A lysine near the C terminus of the target, a bacterial DUF86 domain-containing protein, projects from a largely helical site rich in basic residues. The starting binder, an antibody Fv, surrounds it with aromatic and acidic side chains. All structures and binding outcomes described here are computed predictions, not experimental measurements.

Target sequence: MSTQDKDISIYFKHIKDSCNRIGRFIRGVSYSKLLGDELIQNAVIRQLEVIGEATRQIPQEVRAKYKQVNWDDIVGMRDKLVHDYIGVDLEVVWKASTTDVPILRKLILKILKEDFI

Starting Fv: VH: EVQLQESGPSLVKPSQTLSLTCSVTGDDVEWDFWSWIRKFPGNKLEYMGYIDEDGGTKYHPSLKSRISITRDTSKNQYYLQLNSVTTEDTATYYCASEADPVWGAGTTVTVSS VL: DIVLTQSPATLSVTPGDSVSLSCRASQSLESRLHWYQQKSHESPRLLIKYTSNLMSGIPSRFSGSGSGTDFTLSINSVETEDFGMYFCQQRHNGIITFGGGTKLEIK

This is the structural model for those sequences.
């Protein structure tokens, strides 16, 4: 159980990598630019989905150890981004990209530096 | 793909400051933490320290009085300074990303009169 | 501070031999012990993380075992490309410590 379970660091690394990609995609991008650029929109949304999926792969007992991370919000991000008949809520995409992702990146890096690298 | 490359002088005189640069491509220095490691003649490895995503540093205790790790996010580079070098600082110096991990190719620095 | 003691310092073998390299920690690491290989003129390469997890692309003749303070890297049927230095590594309080290394050389 113990040694093979420690390889979960790959999921933390995937979250970190996706956070960094989002940061690159929106570097120098205003909200109005995001609203008008479907390529940026789709790139960011895809990476937010990857973050959610990687988070889902982290065992709940491990997630419970890091209560400073809002795991339920991250796992539920896809549902927050998409309205069934209206499409994507770009205000939520923008807030996630500019506020939530930088916070998450710092928390994941702390976890990696302290416990998994 | 993340790549790291060390650059700097290959020869430094005793009592001078050793200054090295790590150039990073394929990732952003601003959004990760980055380290310096050295290998002495005789094949001993020593972790020197890291600089993190906030610019904070952590150094090996034996080097704390002489070492400085800094970064320039606009150039996507980070740096090692080691003050007051002696011949005991002769080594191959590596920069590294620890999460992958990825190591640079290394640069050999000789400290000699 | 944690000290990693590797033994033997040098191991001379013929290709085809099977070998075990030892790493002993001054205090329990649980499973948090990693193994690096460094061949001449190359950067170190991570072989095994968390005692026994082989990194992608590492041949299955490499394996790791142990727990607590005693750890072993095993190479089943050494090949000529395996000669070089082997280091164990751990992280404590943000600082990495390496073992002194084992040199695997041709007999």
């Amino acid at each position: 159980m113990s040694t093979q379970d420690k390889d979960i660091s790959i999921y933390f690394k995937h979250i970190k990598d996706s956070c960094n990609r989002i940061g690159r995609f929106i570097r120098g991008v205003s909200y109005s630019k995001l609203l008008g650029d479907e390529l940026i929109q789709n790139a960011v949304i895809r990476q937010l989905e990857v973050i959610g999926e990687a988070t889902r792969q982290i065992p709940q007992e491990v997630r419970a150890k890091y209560k400073q991370v809002n795991w339920d919000d991250i796992v539920g991000m896809r549902d927050k981004l998409v309205h069934d008949y209206i499409g994507v809520d770009l205000e939520v995409v923008w807030k996630a990209s500019t506020t939530d992702v930088p916070i998450l990146r710092k928390l994941i890096l702390k976890i990696l530096k302290e416990d998994f690298i | 793909e993340v790549q790291l490359q060390e650059s700097g002088p290959s020869l430094v005189k005793p009592s001078q400051t050793l200054s090295l640069t790590c150039s990073v491509t394929g990732d952003d220095v601003e959004w990760d933490f980055w380290s310096w490691i050295r290998k002495f003649p005789g094949n001993k490895l020593e972790y020197m320290g890291y600089i993190d995503e906030d610019g904070g540093t952590k150094y090996h205790p034996s080097l704390k009085s002489r070492i400085s790790i800094t970064r320039d996010t606009s150039k996507n580079q980070y740096y090692l300074q080691l003050n007051s070098v002696t011949t005991e600082d002769t080594a191959t110096y590596y920069c590294a990303s620890e999460a992958d991990p990825v190591w640079g190719a290394g640069t050999t620095v000789t400290v000699s009169s | 501070d944690i000290v990693l003691t590797q033994s033997p310092a040098t191991l001379s073998v013929t290709p085809g031999d099977s070998v075990s390299l030892s790493c002993r920690a001054s205090q329990s690491l649980e499973s948090r012990l990693h193994w690096y290989q460094q061949k001449s003129h190359e950067s170190p390469r991570l072989l095994i993380k968390y005692t026994s997890n082989l990194m992608s692309g590492i041949p299955s003749r490499f394996s790791g075992s142990g727990s607590g303070t005693d750890f072993t890297l095993s190479i089943n049927s050494v090949e000529t490309e395996d000669f070089g230095m082997y280091f164990c590594q751990q992280r404590h309080n943000g600082i990495i410590t390496f073992g002194g290394g084992t040199k695997l050389e041709i007999k």

Numbering is sequential along each chain. Binder residues are marked heavy or light, and all others belong to the target. Each mutant is built on and compared with the baseline, the best design up to that point.

## Mutant 1

With heavy D32Y/Y50W and light T51I in place, the binder is predicted to underperform the baseline. Heavy Tyr32 still lies against Lys16 but exchanges the aspartate's salt bridge for a hydrogen bond to Asn20, while heavy Trp31 loses its backbone hydrogen bond to Asn20. Heavy Trp50 covers Lys113 as the tyrosine did, and light Ile51 gains contact with Asp5. The new contacts apparently fail to offset the losses, although no single mutation can be blamed.

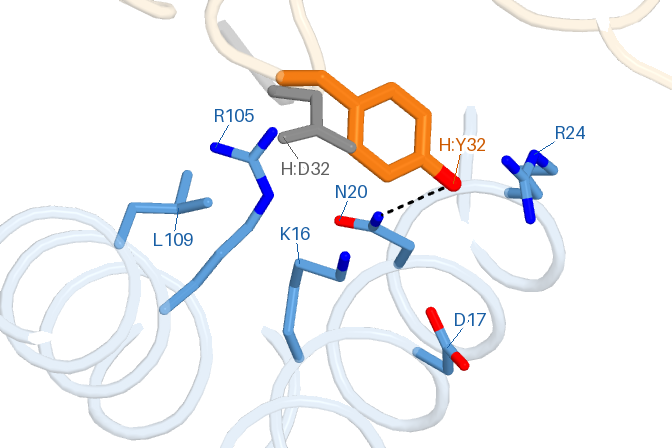
Heavy D32Y, with the old side chain in gray, the new one in orange, and target residues, including Lys16, Asn20 and Leu109, in blue. Throughout, dashed lines are the polar contacts of just the one model drawn; the description keeps to bonds found in a majority of the models.

## Mutant 2

The heavy D27L/D28S/D52E/D100M mutant is expected to bind far more weakly. The original aspartates form salt bridges across the site: heavy Asp27 with Arg24, heavy Asp28 with Arg24 and Arg27, heavy Asp52 with Lys113, and heavy Asp100 with Lys13. No replacement holds a steady contact, not even the glutamate, which keeps the charge on a longer side chain. Removing so much charge pairing at once probably explains the decline.

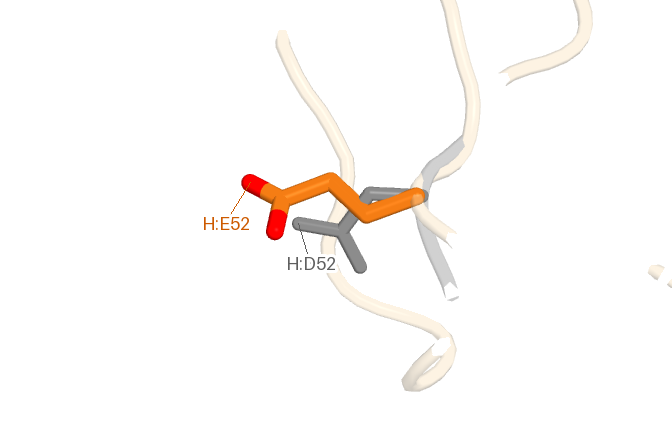
Heavy D52E, with the old binder laid onto the new pose and no target residue close enough to draw.

## Mutant 3

Light N53S is classed as about neutral for predicted affinity and is not retained. The asparagine only grazes Asp7, and the serine is similarly loose against the stretch from Gln4 to Asp7. Exchanging small polar residues at this edge of the interface seems to matter little.

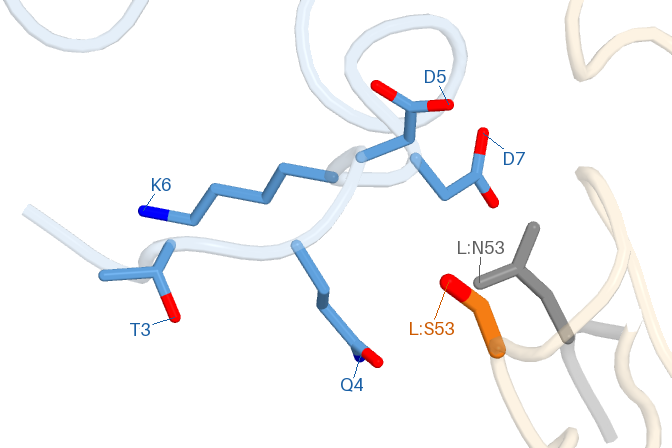
Light N53S beside target residues Thr3 through Asp7.

## Mutant 4

For heavy E53H, computed affinity goes down. The CDR-H2 glutamate rests on Leu109 and pairs with Lys113. Histidine keeps the Leu109 contact and reaches Arg105 and Lys106, but gives up the salt bridge. Among these basic residues, negative charge appears to be worth more than extra packing.

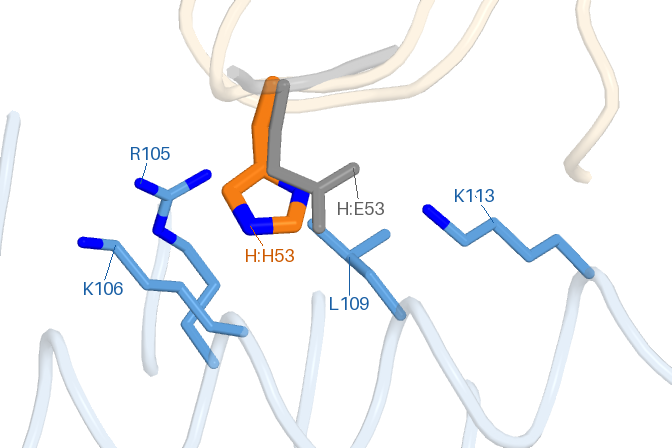
Heavy E53H with target Arg105, Lys106, Leu109 and Lys113.

## Mutant 5

Carrying heavy E30V/F33I/Y50S, the binder is predicted to fall far short of the baseline. Before mutation, heavy Phe33 lies over Leu109 and Lys113, heavy Tyr50 also meets Lys113, and heavy Glu30 brushes Arg27. The mutant cannot be placed reliably on the target, so its contacts are unknown. Loss of the rings against the lysine's hydrocarbon stem is a plausible cause.

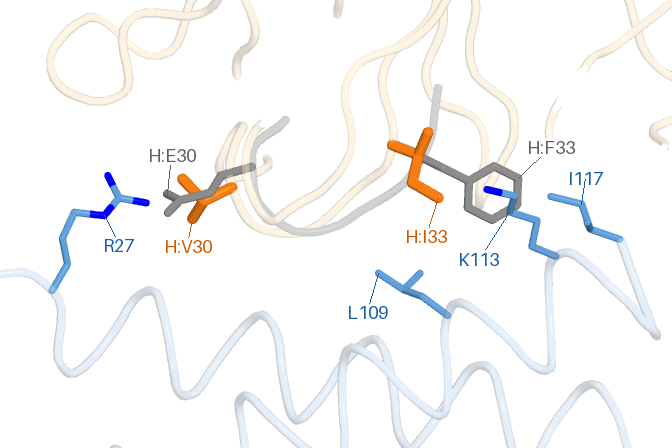
Heavy E30V/F33I with target Arg27, Leu109, Lys113 and Ile117.

## Mutant 6

The mutant combining heavy E53L with light Y50W/S52T is modelled as a much poorer binder. Leucine cannot preserve the salt bridge from heavy Glu53 to Lys113, and tryptophan enlarges the light-chain ring that meets Phe116. Light Ser52 has no stable contact to lose. No dependable binding mode emerges, so the effects of charge and bulk cannot be separated.

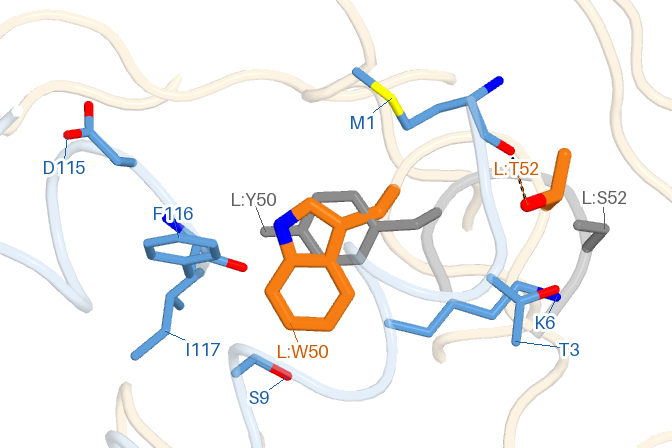
Light Y50W/S52T with target residues including Lys6, Ser9 and Phe116.

## Mutant 7

Heavy D28F with light R32K/I96L is predicted to enhance affinity, and this mutant becomes the baseline. Heavy Phe28 gives up the salt bridges to Arg24 and Arg27 and takes over packing against Arg27 from heavy Trp31. Light Arg32 sat near the like-charged Lys65, whereas the lysine lightly touches Asp115. Light Leu96 just reaches Ile117. Aromatic packing on arginine and relief of repulsion may each contribute, but neither is tested alone.

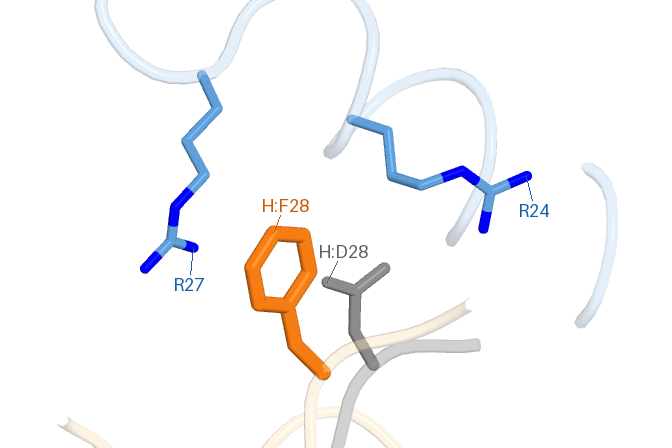
Heavy D28F with target Arg24 and Arg27.

## Mutant 8

For heavy G26D/E53Q/D100Q with light N53E, computed affinity drops sharply. The glutamines remove the charges that pair heavy Glu53 with Lys113 and heavy Asp100 with Lys13. Light Glu53 adds an acid at a position near Asp7, and heavy Asp26 replaces a glycine that only skims Arg24. Poorer charge complementarity is a reasonable inference, though the complex is too uncertain to confirm it.

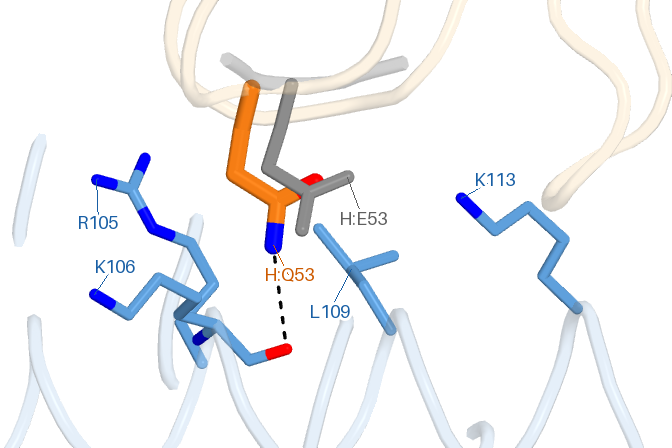
Heavy E53Q with target Arg105, Lys106, Leu109 and Lys113.

## Mutant 9

With heavy F28V/E53Q/D54Q introduced, the binder is expected to trail the baseline by a wide margin. The mutations remove the ring on Arg27 and neutralize the CDR-H2 partners of Lys113 and Lys106. The model settles on no trustworthy arrangement, but the outcome is consistent with a need for acids in this loop.

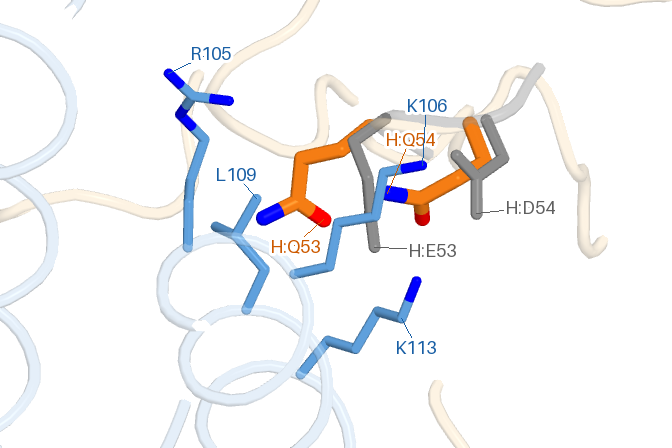
Heavy E53Q/D54Q, laid onto the earlier design's pose, with target Arg105, Lys106, Leu109 and Lys113.

## Mutant 10

The mutant bearing heavy G26E and light S31L/L96M is predicted to bind about as well as the baseline, which is kept. Heavy Glu26 remains marginal to Arg24, light position 31 stays out of steady contact, and light Met96 loses a faint touch on Ile117. Elsewhere, heavy Glu53 and Asp54 gain salt bridges to Lys110 while heavy Asp27 loses its bridge to Arg24, changes that may cancel.

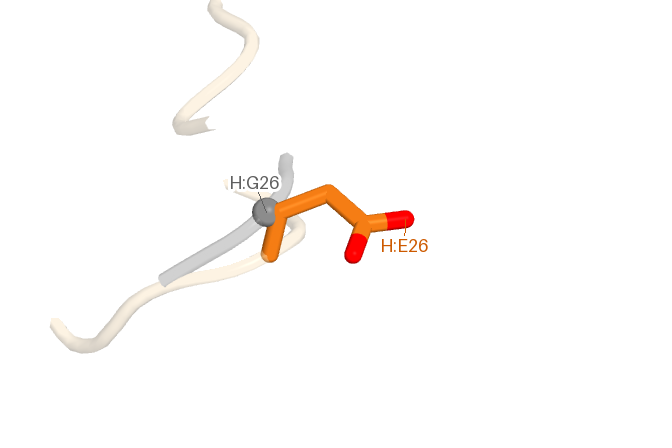
Heavy G26E, with no target residue near enough to be shown.

## Mutant 11

Heavy W31L is classed as reducing predicted affinity. The CDR-H1 tryptophan spans Asn20, Gly23, Arg24 and Arg105, whereas leucine reaches only Asn20. A glycine leaves an open patch on a helix, which a branched aliphatic side chain probably covers less well than a flat ring.

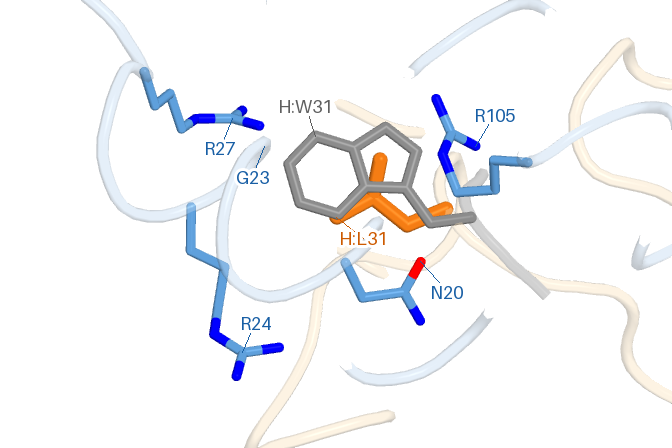
Heavy W31L with target Asn20, Gly23, Arg24, Arg27 and Arg105.

## Mutant 12

For heavy W31F, computed affinity goes up, and the mutation joins the baseline. Phenylalanine retains the packing on Asn20, Gly23 and Arg105 but releases Arg24, against which heavy Asp27 now packs. The smaller ring may cover the patch adequately while leaving room for that aspartate.

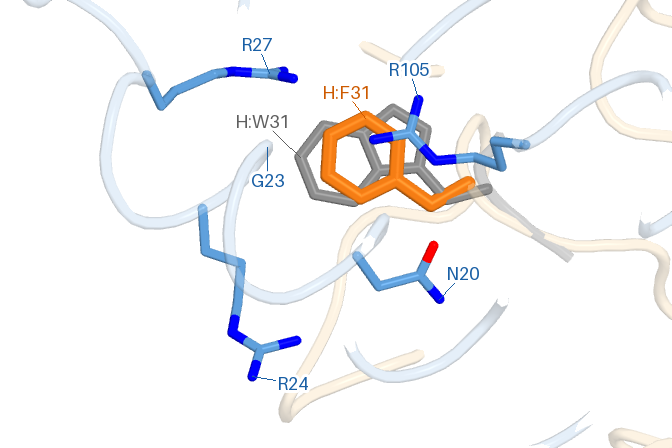
Heavy W31F with target Asn20, Gly23, Arg24, Arg27 and Arg105.

## Mutant 13

With heavy V29I/D32N/E98L and light S31N in place, the binder is predicted to outbind the baseline and replaces it. Heavy Leu98 settles against Ile117, a nonpolar residue that the glutamate hardly reached. Heavy Asn32 loses the salt bridge to Lys16, but heavy Asp100 switches to that lysine from Lys13. Heavy position 29 and light position 31 make no steady contact before or after. The hydrophobic contact is a plausible source of the gain, although it is not isolated.

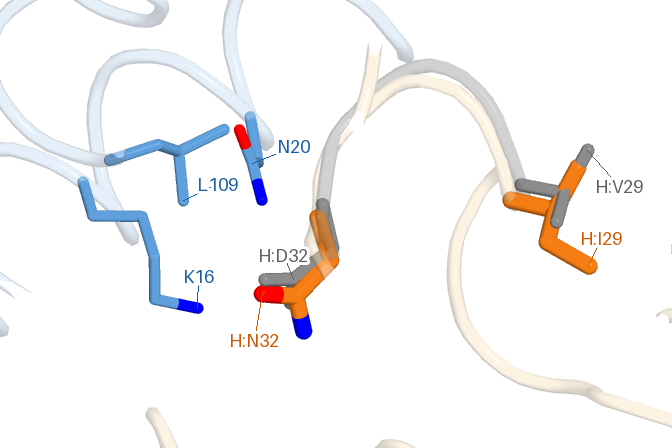
Heavy V29I/D32N with target Lys16, Asn20 and Leu109.

## Mutant 14

The light H34V mutant is expected to bind less well. The histidine makes only glancing contact with Ile117, and valine makes none that persists. In addition, heavy Leu98 leaves Ile117 and light Arg91 loses its hydrogen bond to the Glu114 backbone. The histidine may therefore help position its neighbors around the target's C terminus.

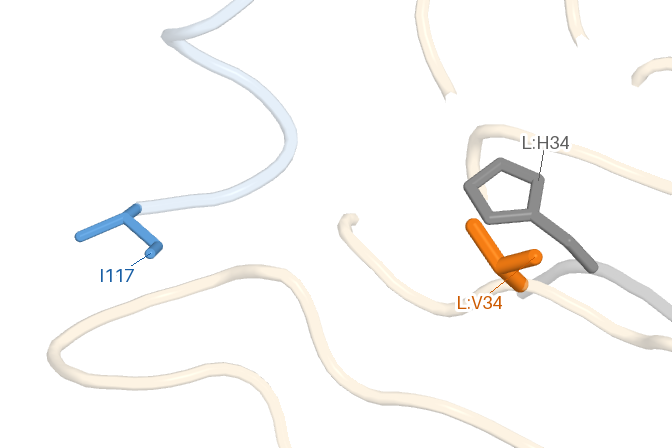
Light H34V with target Ile117.

## Mutant 15

Heavy G26Y/F33Y/L98V/A99D is predicted to reduce affinity greatly and is not retained. In the baseline, heavy Phe33 nestles among Leu109, Leu112, Lys113 and Ile117, heavy Leu98 meets Ile117, heavy Ala99 meets Lys16, and heavy Gly26 is peripheral. Adding a hydroxyl and shortening the leucine could disrupt this mostly nonpolar cluster, but without a reliable structure the cause remains open.

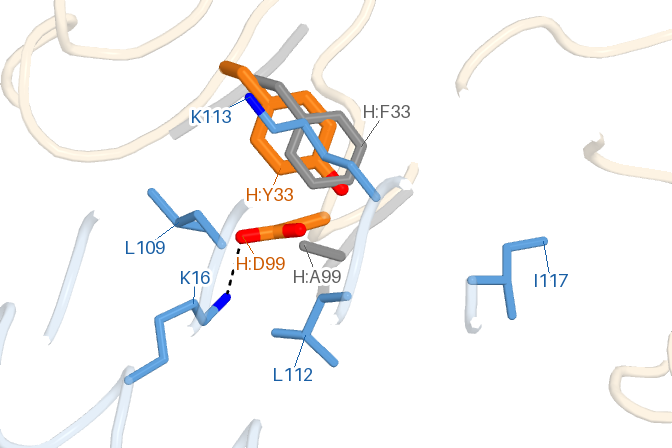
Heavy F33Y/A99D with target Lys16, Leu109, Leu112, Lys113 and Ile117.

## Final design and site preferences

The best design is mutant 13, which carries heavy D28F/V29I/W31F/D32N/E98L and light S31N/R32K/I96L. It is predicted to bind far better than the starting Fv, and its interface is modelled with confidence.

Final Fv: VH: EVQLQESGPSLVKPSQTLSLTCSVTGDFIEFNFWSWIRKFPGNKLEYMGYIDEDGGTKYHPSLKSRISITRDTSKNQYYLQLNSVTTEDTATYYCASLADPVWGAGTTVTVSS VL: DIVLTQSPATLSVTPGDSVSLSCRASQSLENKLHWYQQKSHESPRLLIKYTSNLMSGIPSRFSGSGSGTDFTLSINSVETEDFGMYFCQQRHNGILTFGGGTKLEIK

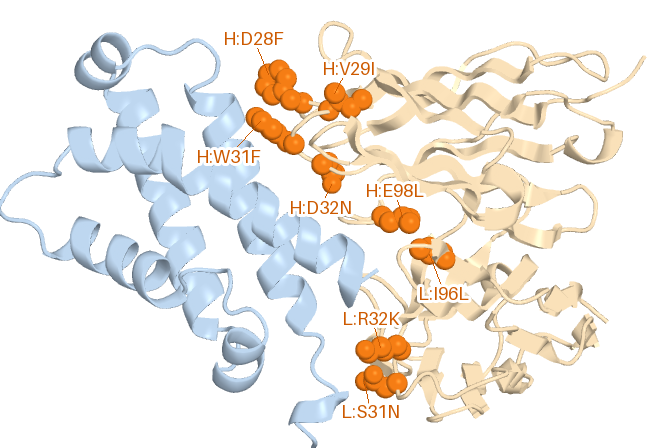
The final complex, with the target in pale blue, the binder in pale orange, and side chains that differ from the start as orange spheres.

The predictions favor acids facing the target's basic side chains: heavy Asp52 and Glu53 at Lys113, heavy Asp54 at Lys106, heavy Asp27 at Arg24, heavy Glu30 at Arg27, and heavy Asp100 at Lys16. Of these, only heavy Glu53 is tested alone. Not every salt bridge is needed, since those of heavy Asp28 and Asp32 disappear in improved mutants.

Aromatic rings supply much of the packing. At heavy position 31, over Gly23, phenylalanine is preferred to tryptophan and tryptophan to leucine. Heavy Phe28 lies against Arg24 and Arg27, and heavy Phe33 and Tyr50 flank Lys113. At the target's C terminus, the favored arrangement has heavy Leu98 and light Leu96 on Ile117, light Tyr50 on Phe116, light Arg91 bonding to the backbone, and light His34 nearby. The predictions argue against neutralizing the CDR-H2 acids, removing several salt bridges together, and replacing interface rings with small or aliphatic side chains.